Target, the tail terminator from Micrococcaceae (possibly a single domain of it): MSATTDLLEGIARQLHTAGIGVYNPDGVYTPEQVGIVLKVVPASPDRVIVLNVYTPGAADNPDQPLSTTAVQVRTRGRANKPFDTDETLDAVNTLLQGQEQYRYGTVQALAVTRTSSVPLGQDGNKRFEHADNYYVDVELPPTLHRQ

Starting design, a 94-residue minibinder: SERTERARRKIQRQARFIRDFIQYIEENAEEDHDIDALRRMFAAQIEQVQEAAERNGLAEEFAEVFEALQRRYNRAIRRAERENERRRRRGRHH

Backbone model:
Amino acid sequence: MSATTDLLEGIARQLHTAGIGVYNPDGVYTPEQVGIVLKVVPASPDRVIVLNVYTPGAADNPDQPLSTTAVQVRTRGRANKPFDTDETLDAVNTLLQGQEQYRYGTVQALAVTRTSSVPLGQDGNKRFEHADNYYVDVELPPTLHRQ
Amino acid sequence: SERTERARRKIQRQARFIRDFIQYIEENAEEDHDIDALRRMFAAQIEQVQEAAERNGLAEEFAEVFEALQRRYNRAIRRAERENERRRRRGRHH
């Protein structure tokens, strides 16, 4: 859990520092903000970046020399504004794609690569959603299971 | 050819991400999921990779892989949906 937490919080803070969104886990987001949240899609604000990890235990793949972590960057825009998500994800991609040797707490991210970009349609409030999927190659500490 | 080999590697990476997505659903079936969102994500991802395979003449090569992903996803999402329904029935009281 700590490695996953370090990665997600690290990316959230990186996006915040770059001005792409606001990461405020202890507070309330304003309607004008792009809220950065982890795992759970909030009712508000309209514009959000939701970060999730899909591969807890990627190190259990017996043939991989590195841990590859599947990270999803899911975005939502304002009602009836189909390009809000495009703008946000372009900014995120500019920051993350091709990044090498970046430290997120205890996690050394060797490389970050977008694998796909998929439109998700609208939610029940006509807010468009879109997800960019990334693999993050993570340097593993020495273990008995890694060659 | 080099173009075909690059396409094959890209399709393989996309298929791996879909597998990891399915594994996430399997391992977290009891969490409170937005089932419709999971369905949208799988549908978009599998269709995109299938189209990429078709465009590059690799559809037959990956057909069994995509069928296995579909079957595994079907089982995973059905279980996650049942867990959500069970939770909703318990949570209807105030």

The site was a face of the target made mostly of β-strands, with an adjoining loop running from Y54 to G57. The binder lay against it with two helices. From helix 1, F17 packed among the target's Y54, A70, V71, N133 and Y135, while the binder's R16 and D20 also met target Y135 and its F21 and Y24 rested on target Y54. From helix 2, R40, M41, A44, Q45 and Q48 covered the target strand from S117 to L120 and the nearby Q72, R74, E129 and N133. All structures and binding outcomes described here are computational predictions, and none comes from an assay.

The first design carried F21M, which appeared beneficial to predicted binding. In helix 1, the phenylalanine had packed against the target's Y54, and the methionine did the same. The binder's Q23 also gained a contact with target T55. Methionine is as nonpolar as the position seems to need but more flexible than a ring, so it may have let the helix settle more comfortably against the loop. This became the best design so far.

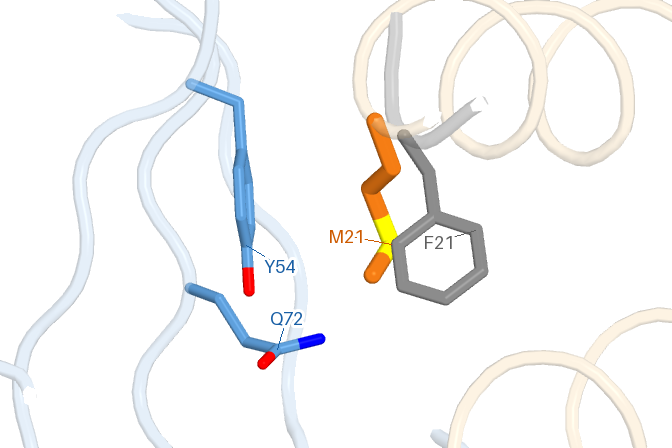
F21M beside target Y54 and Q72, with the old side chain in gray, the new one in orange and the target's residues in blue. Throughout, dashed lines are the polar contacts of just the one model drawn; the text goes by what most predictions agree on, which may be fewer bonds.

The next design tested D20L and was predicted to bind far more loosely than the best design so far. The aspartate, in helix 1, had formed a hydrogen bond with the target's Y135. With leucine in its place, the binder could not be placed on the target with any confidence. Leucine is similar in size but cannot accept a hydrogen bond, which suggests that the polar link to the tyrosine mattered. The mutation was dropped.

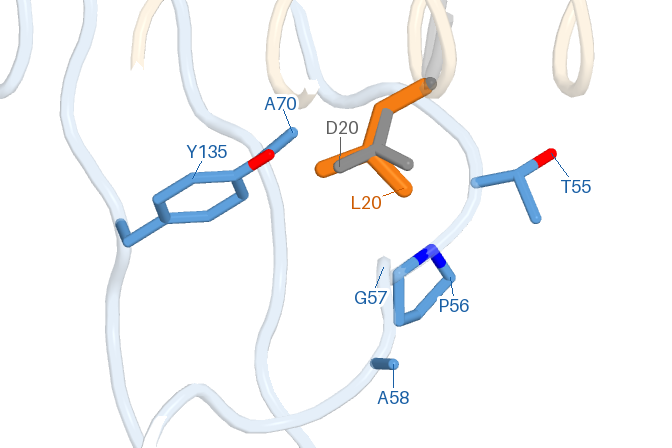
D20L laid onto the earlier design's pose, near target T55, P56, G57 and Y135.

In the D20L/Q45M variant, predicted recognition of the target was much poorer. Besides removing the bond from the binder's D20 to target Y135, this design replaced a helix 2 glutamine that had packed on target V118 and hydrogen-bonded to N133. No reliable complex emerged. Since D20L had done the same on its own, the result said little about Q45M, except that it could not make up for the loss. Neither mutation was kept.

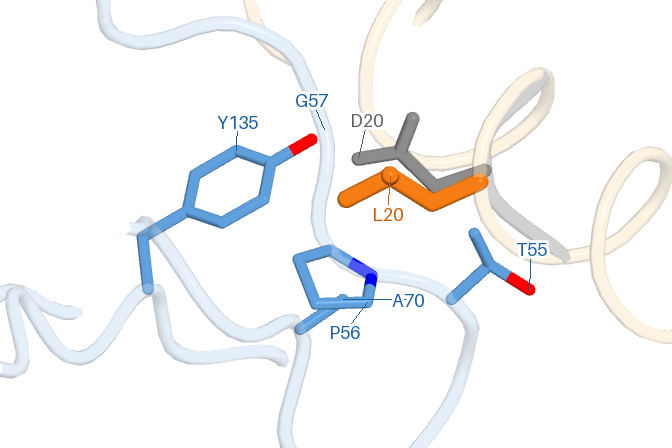
D20L from the D20L/Q45M variant, laid onto the earlier design's pose beside target T55, A70 and Y135.

H33F appeared strongly detrimental to predicted binding. The histidine sat in the binder's loop between helices 1 and 2 and had no consistent contact with the target, yet the phenylalanine variant had no well-defined binding mode. The contacts do not explain this. An effect on the loop, and through it on the arrangement of the helices, is possible but was not shown. H33 stayed.

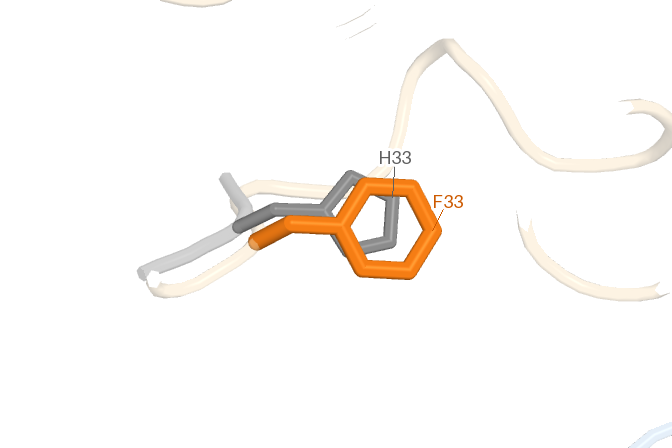
H33F laid onto the earlier design's pose, with no target residue close enough to be drawn.

With R19Y, the binder was computed to be much looser than the best design so far. This helix 1 arginine had only grazed the target's G57, and with tyrosine there the placement of the binder became uncertain. So slight a contact hardly accounts for the outcome. A rigid ring may fit poorly beside the target's loop, or the arginine may have served the binder's own helix. R19 was retained.

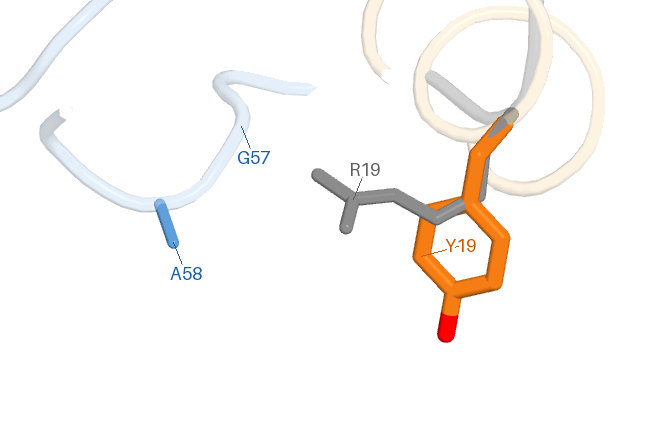
R19Y laid onto the earlier design's pose, next to target G57 and A58.

In the Q23F/Q45M variant, predicted recognition was better. On helix 1, the glutamine at position 23 had packed against target T55, and the phenylalanine lay against P56 and G57 instead. A proline ring and the exposed backbone of a glycine make a plausible resting place for an aromatic side chain. On helix 2, M45 kept the contact with target V118 and gave up the glutamine's hydrogen bond to N133, bringing a nonpolar side chain against the valine. This comparison alone could not divide the credit between the mutations. Both were carried forward, so the best design so far was now F21M/Q23F/Q45M.

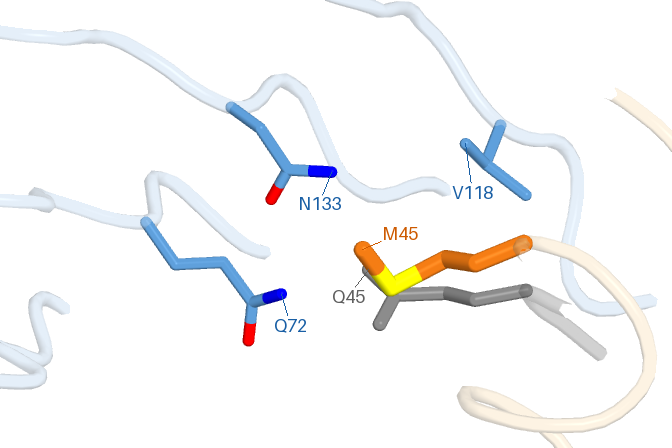
Q45M from the Q23F/Q45M variant, with target Q72, V118 and N133.

D20L, tried again on this new background, appeared highly detrimental to predicted binding. The binder's D20 had still been hydrogen-bonded to target Y135, and replacing it again left no dependable pose. The new packing at positions 23 and 45 evidently could not stand in for the aspartate, which was kept.

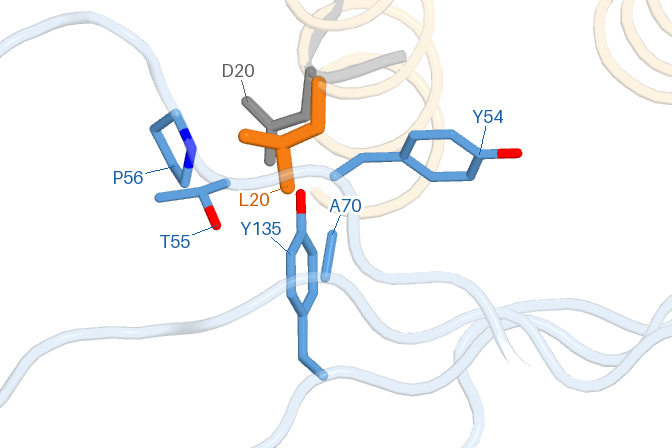
D20L laid onto the earlier design's pose, among target Y54, T55, P56, A70 and Y135.

The design carrying F17I/M41S was predicted to be a far weaker binder than the best design so far. The binder's F17 had packed against target Y54, A70, V71, Q72, N133 and Y135, with a backbone hydrogen bond to Y135 as well. Its M41, on helix 2, had lain across target Q72, R74 and L120. After both were changed, no convincing complex was found. Isoleucine lacks the reach and flat face of phenylalanine, and serine is much shorter than methionine, so both helices probably lost packing. Either mutation could have been responsible, and both were discarded.

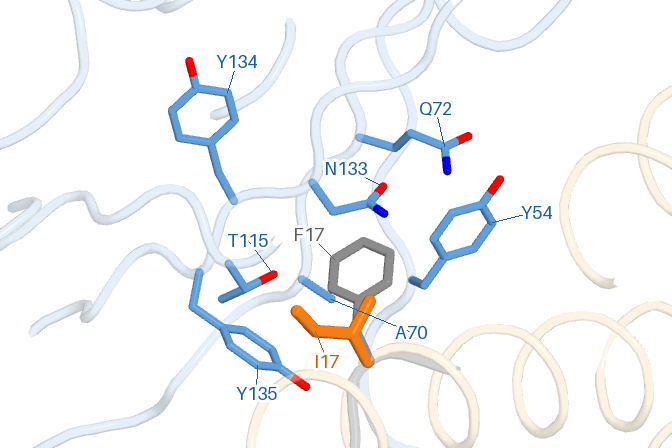
F17I from the F17I/M41S variant, laid onto the earlier design's pose among target Y54, A70, Q72, N133 and Y135.

In the M41T variant, predicted recognition was much poorer. Here the binder adopted a different pose, in which T41 touched target F128 in place of the methionine's partners Q72, R74 and L120. Threonine is short, polar and branched close to the backbone, and it probably could not span the leucine and the aliphatic stems of the glutamine and arginine. Because the mutation came alone, it showed that the original pose was sensitive to position 41. The methionine stayed.

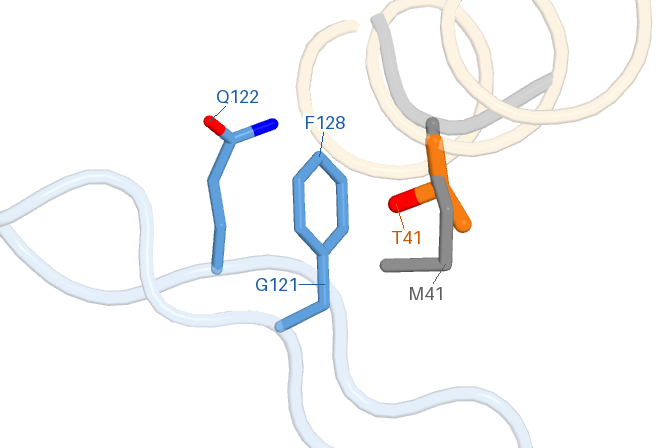
M41T with the old binder laid onto the new pose, near target G121, Q122 and F128.

D20F/M41T appeared severely detrimental to predicted binding. It removed both the hydrogen bond from the binder's D20 to target Y135 and the packing of M41 on target Q72, R74 and L120, and the binder found no trustworthy position. Like leucine, phenylalanine offers the tyrosine no conventional hydrogen-bond partner. However, M41T had been very damaging by itself, so the cost of D20F could not be read separately. Neither was carried forward.

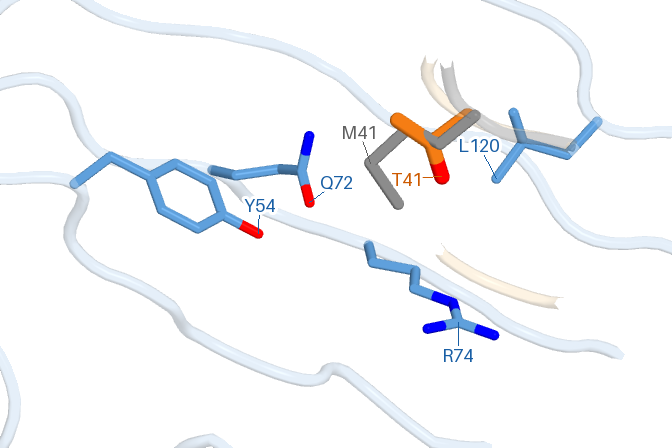
M41T from the D20F/M41T variant, laid onto the earlier design's pose beside target Y54, Q72, R74 and L120.

The reversion M45Q gave a binder expected to hold the target much more loosely than the best design so far. The methionine had packed on target V118. The restored glutamine also touched V118 and added hydrogen bonds to target Q72 and N133, so a list of contacts would have made it look the better residue. One reading is that those bonds did not repay the cost of taking an amide out of water, while methionine covered the valine without that cost. This design isolated position 45 and showed that M45 mattered when F23 was present, leaving any separate benefit of Q23F unproven. M45 was retained.

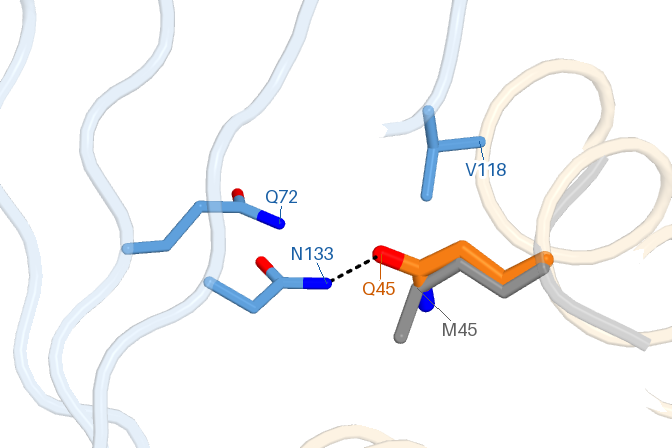
M45Q with target Q72, V118 and N133.

In the Y24R variant, predicted recognition was far poorer. The binder's Y24, late in helix 1, had packed against target Y54, and the arginine variant could not be confidently positioned. A flexible, charged side chain was probably a poor substitute for a ring on this part of the target. The tyrosine was kept.

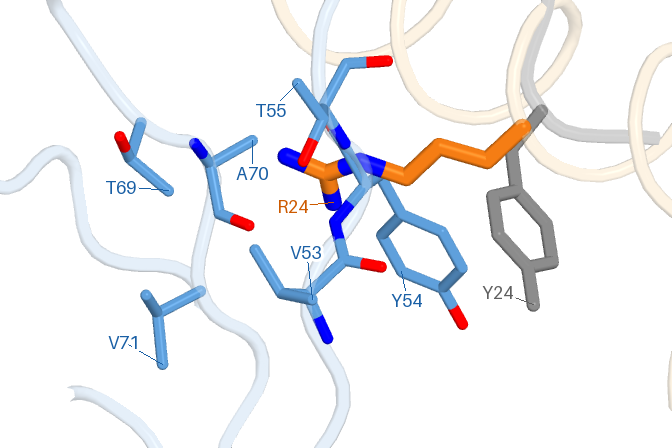
Y24R laid onto the earlier design's pose, near target V53, Y54 and T55.

D20L/F23R appeared very detrimental to predicted binding. These helix 1 mutations took away the hydrogen bond to target Y135 and the ring that had rested on target P56 and G57, and no credible pose remained. Every earlier design with D20L had ended the same way, so nothing could be concluded about arginine at position 23. Both mutations were dropped.

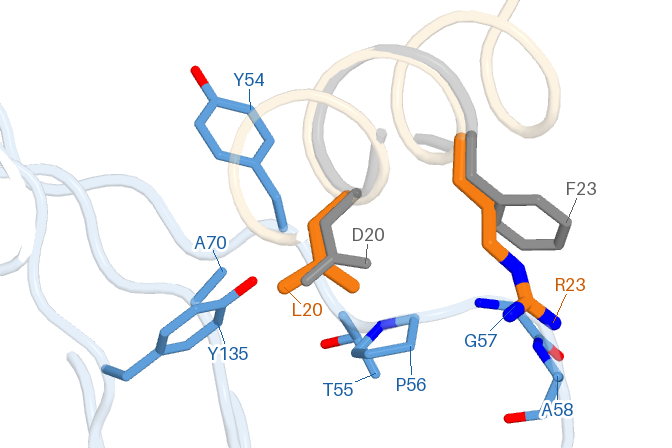
D20L/F23R laid onto the earlier design's pose, with target T55, P56, G57 and Y135.

The design with A37D was predicted to bind more tightly than the best design so far. The alanine, early in helix 2, had been only marginally in contact with target R74, whereas the aspartate formed a salt bridge with it. The binder's R40, about a turn along the helix, also picked up packing on target L120 and hydrogen bonds to the backbone of G121 and Q122. D37 did come close to the like-charged E129 of the target, but the salt bridge and the added R40 contacts seem to have outweighed that. The aspartate may also have eased the repulsion between binder R40 and target R74. A37D was carried forward.

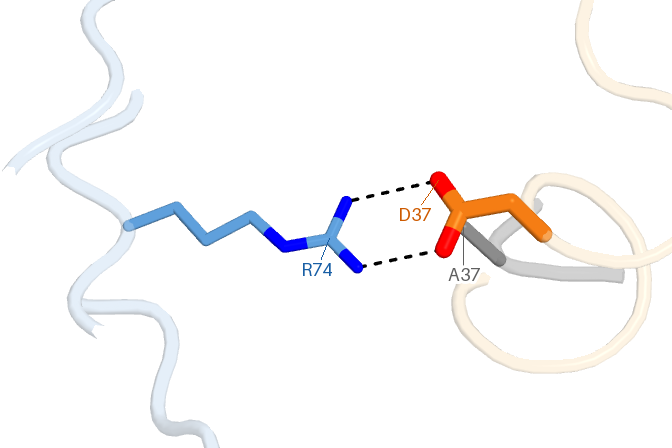
A37D beside target R74.

In the Q14E/Y24W variant, predicted recognition was essentially intact. On helix 1, Q14 had packed on target S116 and hydrogen-bonded to the backbone of T115. The glutamate kept the packing but lost the bond, as might be expected if the glutamine had been the donor. W24 packed on target Y54 just as the tyrosine had. Together with Y24R, this suggested that an aromatic ring suits position 24, although opposing effects of the paired mutations could have cancelled. With no clear gain, neither was adopted.

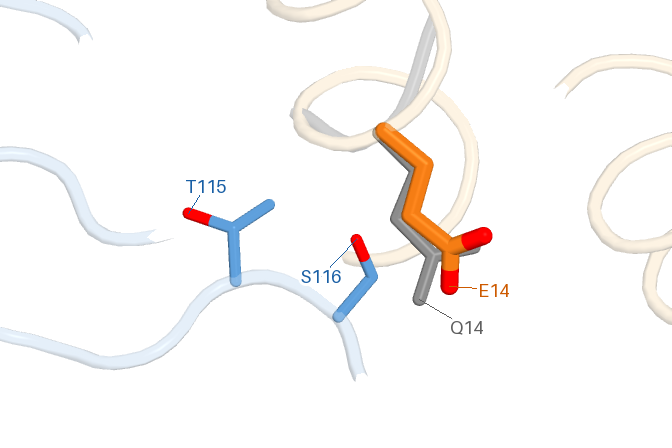
Q14E from the Q14E/Y24W variant, with target T115 and S116.

The best design overall was F21M/Q23F/A37D/Q45M. It had a confidently modelled interface and was predicted to bind far better than the starting design.

Final sequence: SERTERARRKIQRQARFIRDMIFYIEENAEEDHDIDDLRRMFAAMIEQVQEAAERNGLAEEFAEVFEALQRRYNRAIRRAERENERRRRRGRHH

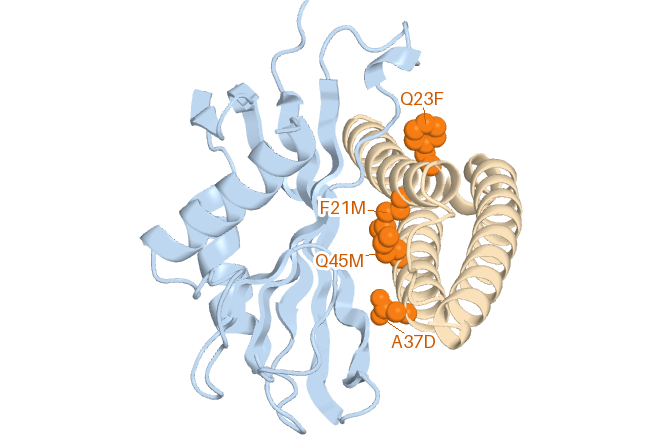
The whole final complex, with the target in pale blue, the binder in pale orange and the side chains that differ from the start as orange spheres.

For this target, the predictions favor a helix 1 that combines nonpolar packing with a specific polar link. The binder's F17 sat at the center of the packing, between target Y54 and Y135, though it was never changed alone. Position 20 favored aspartate, hydrogen-bonded to target Y135, and every design with a nonpolar residue there lost its pose. Against target Y54, methionine was preferred to phenylalanine at binder position 21, and an aromatic side chain to arginine at 24. F23 fitted against target P56 and G57, but its own contribution remained uncertain.

On helix 2, the predictions favor long, nonpolar methionines at 41, over target Q72, R74 and L120, and at 45, over target V118. They also favor an acidic residue at 37 facing target R74, alongside an R40 that reached target E129 and the backbone from L120 to Q122. They argue against short polar residues at 41, against trading M45 for glutamine's hydrogen bonds, and against assuming that residues outside the main interface are free to change, since R19Y and H33F were each among the large predicted losses.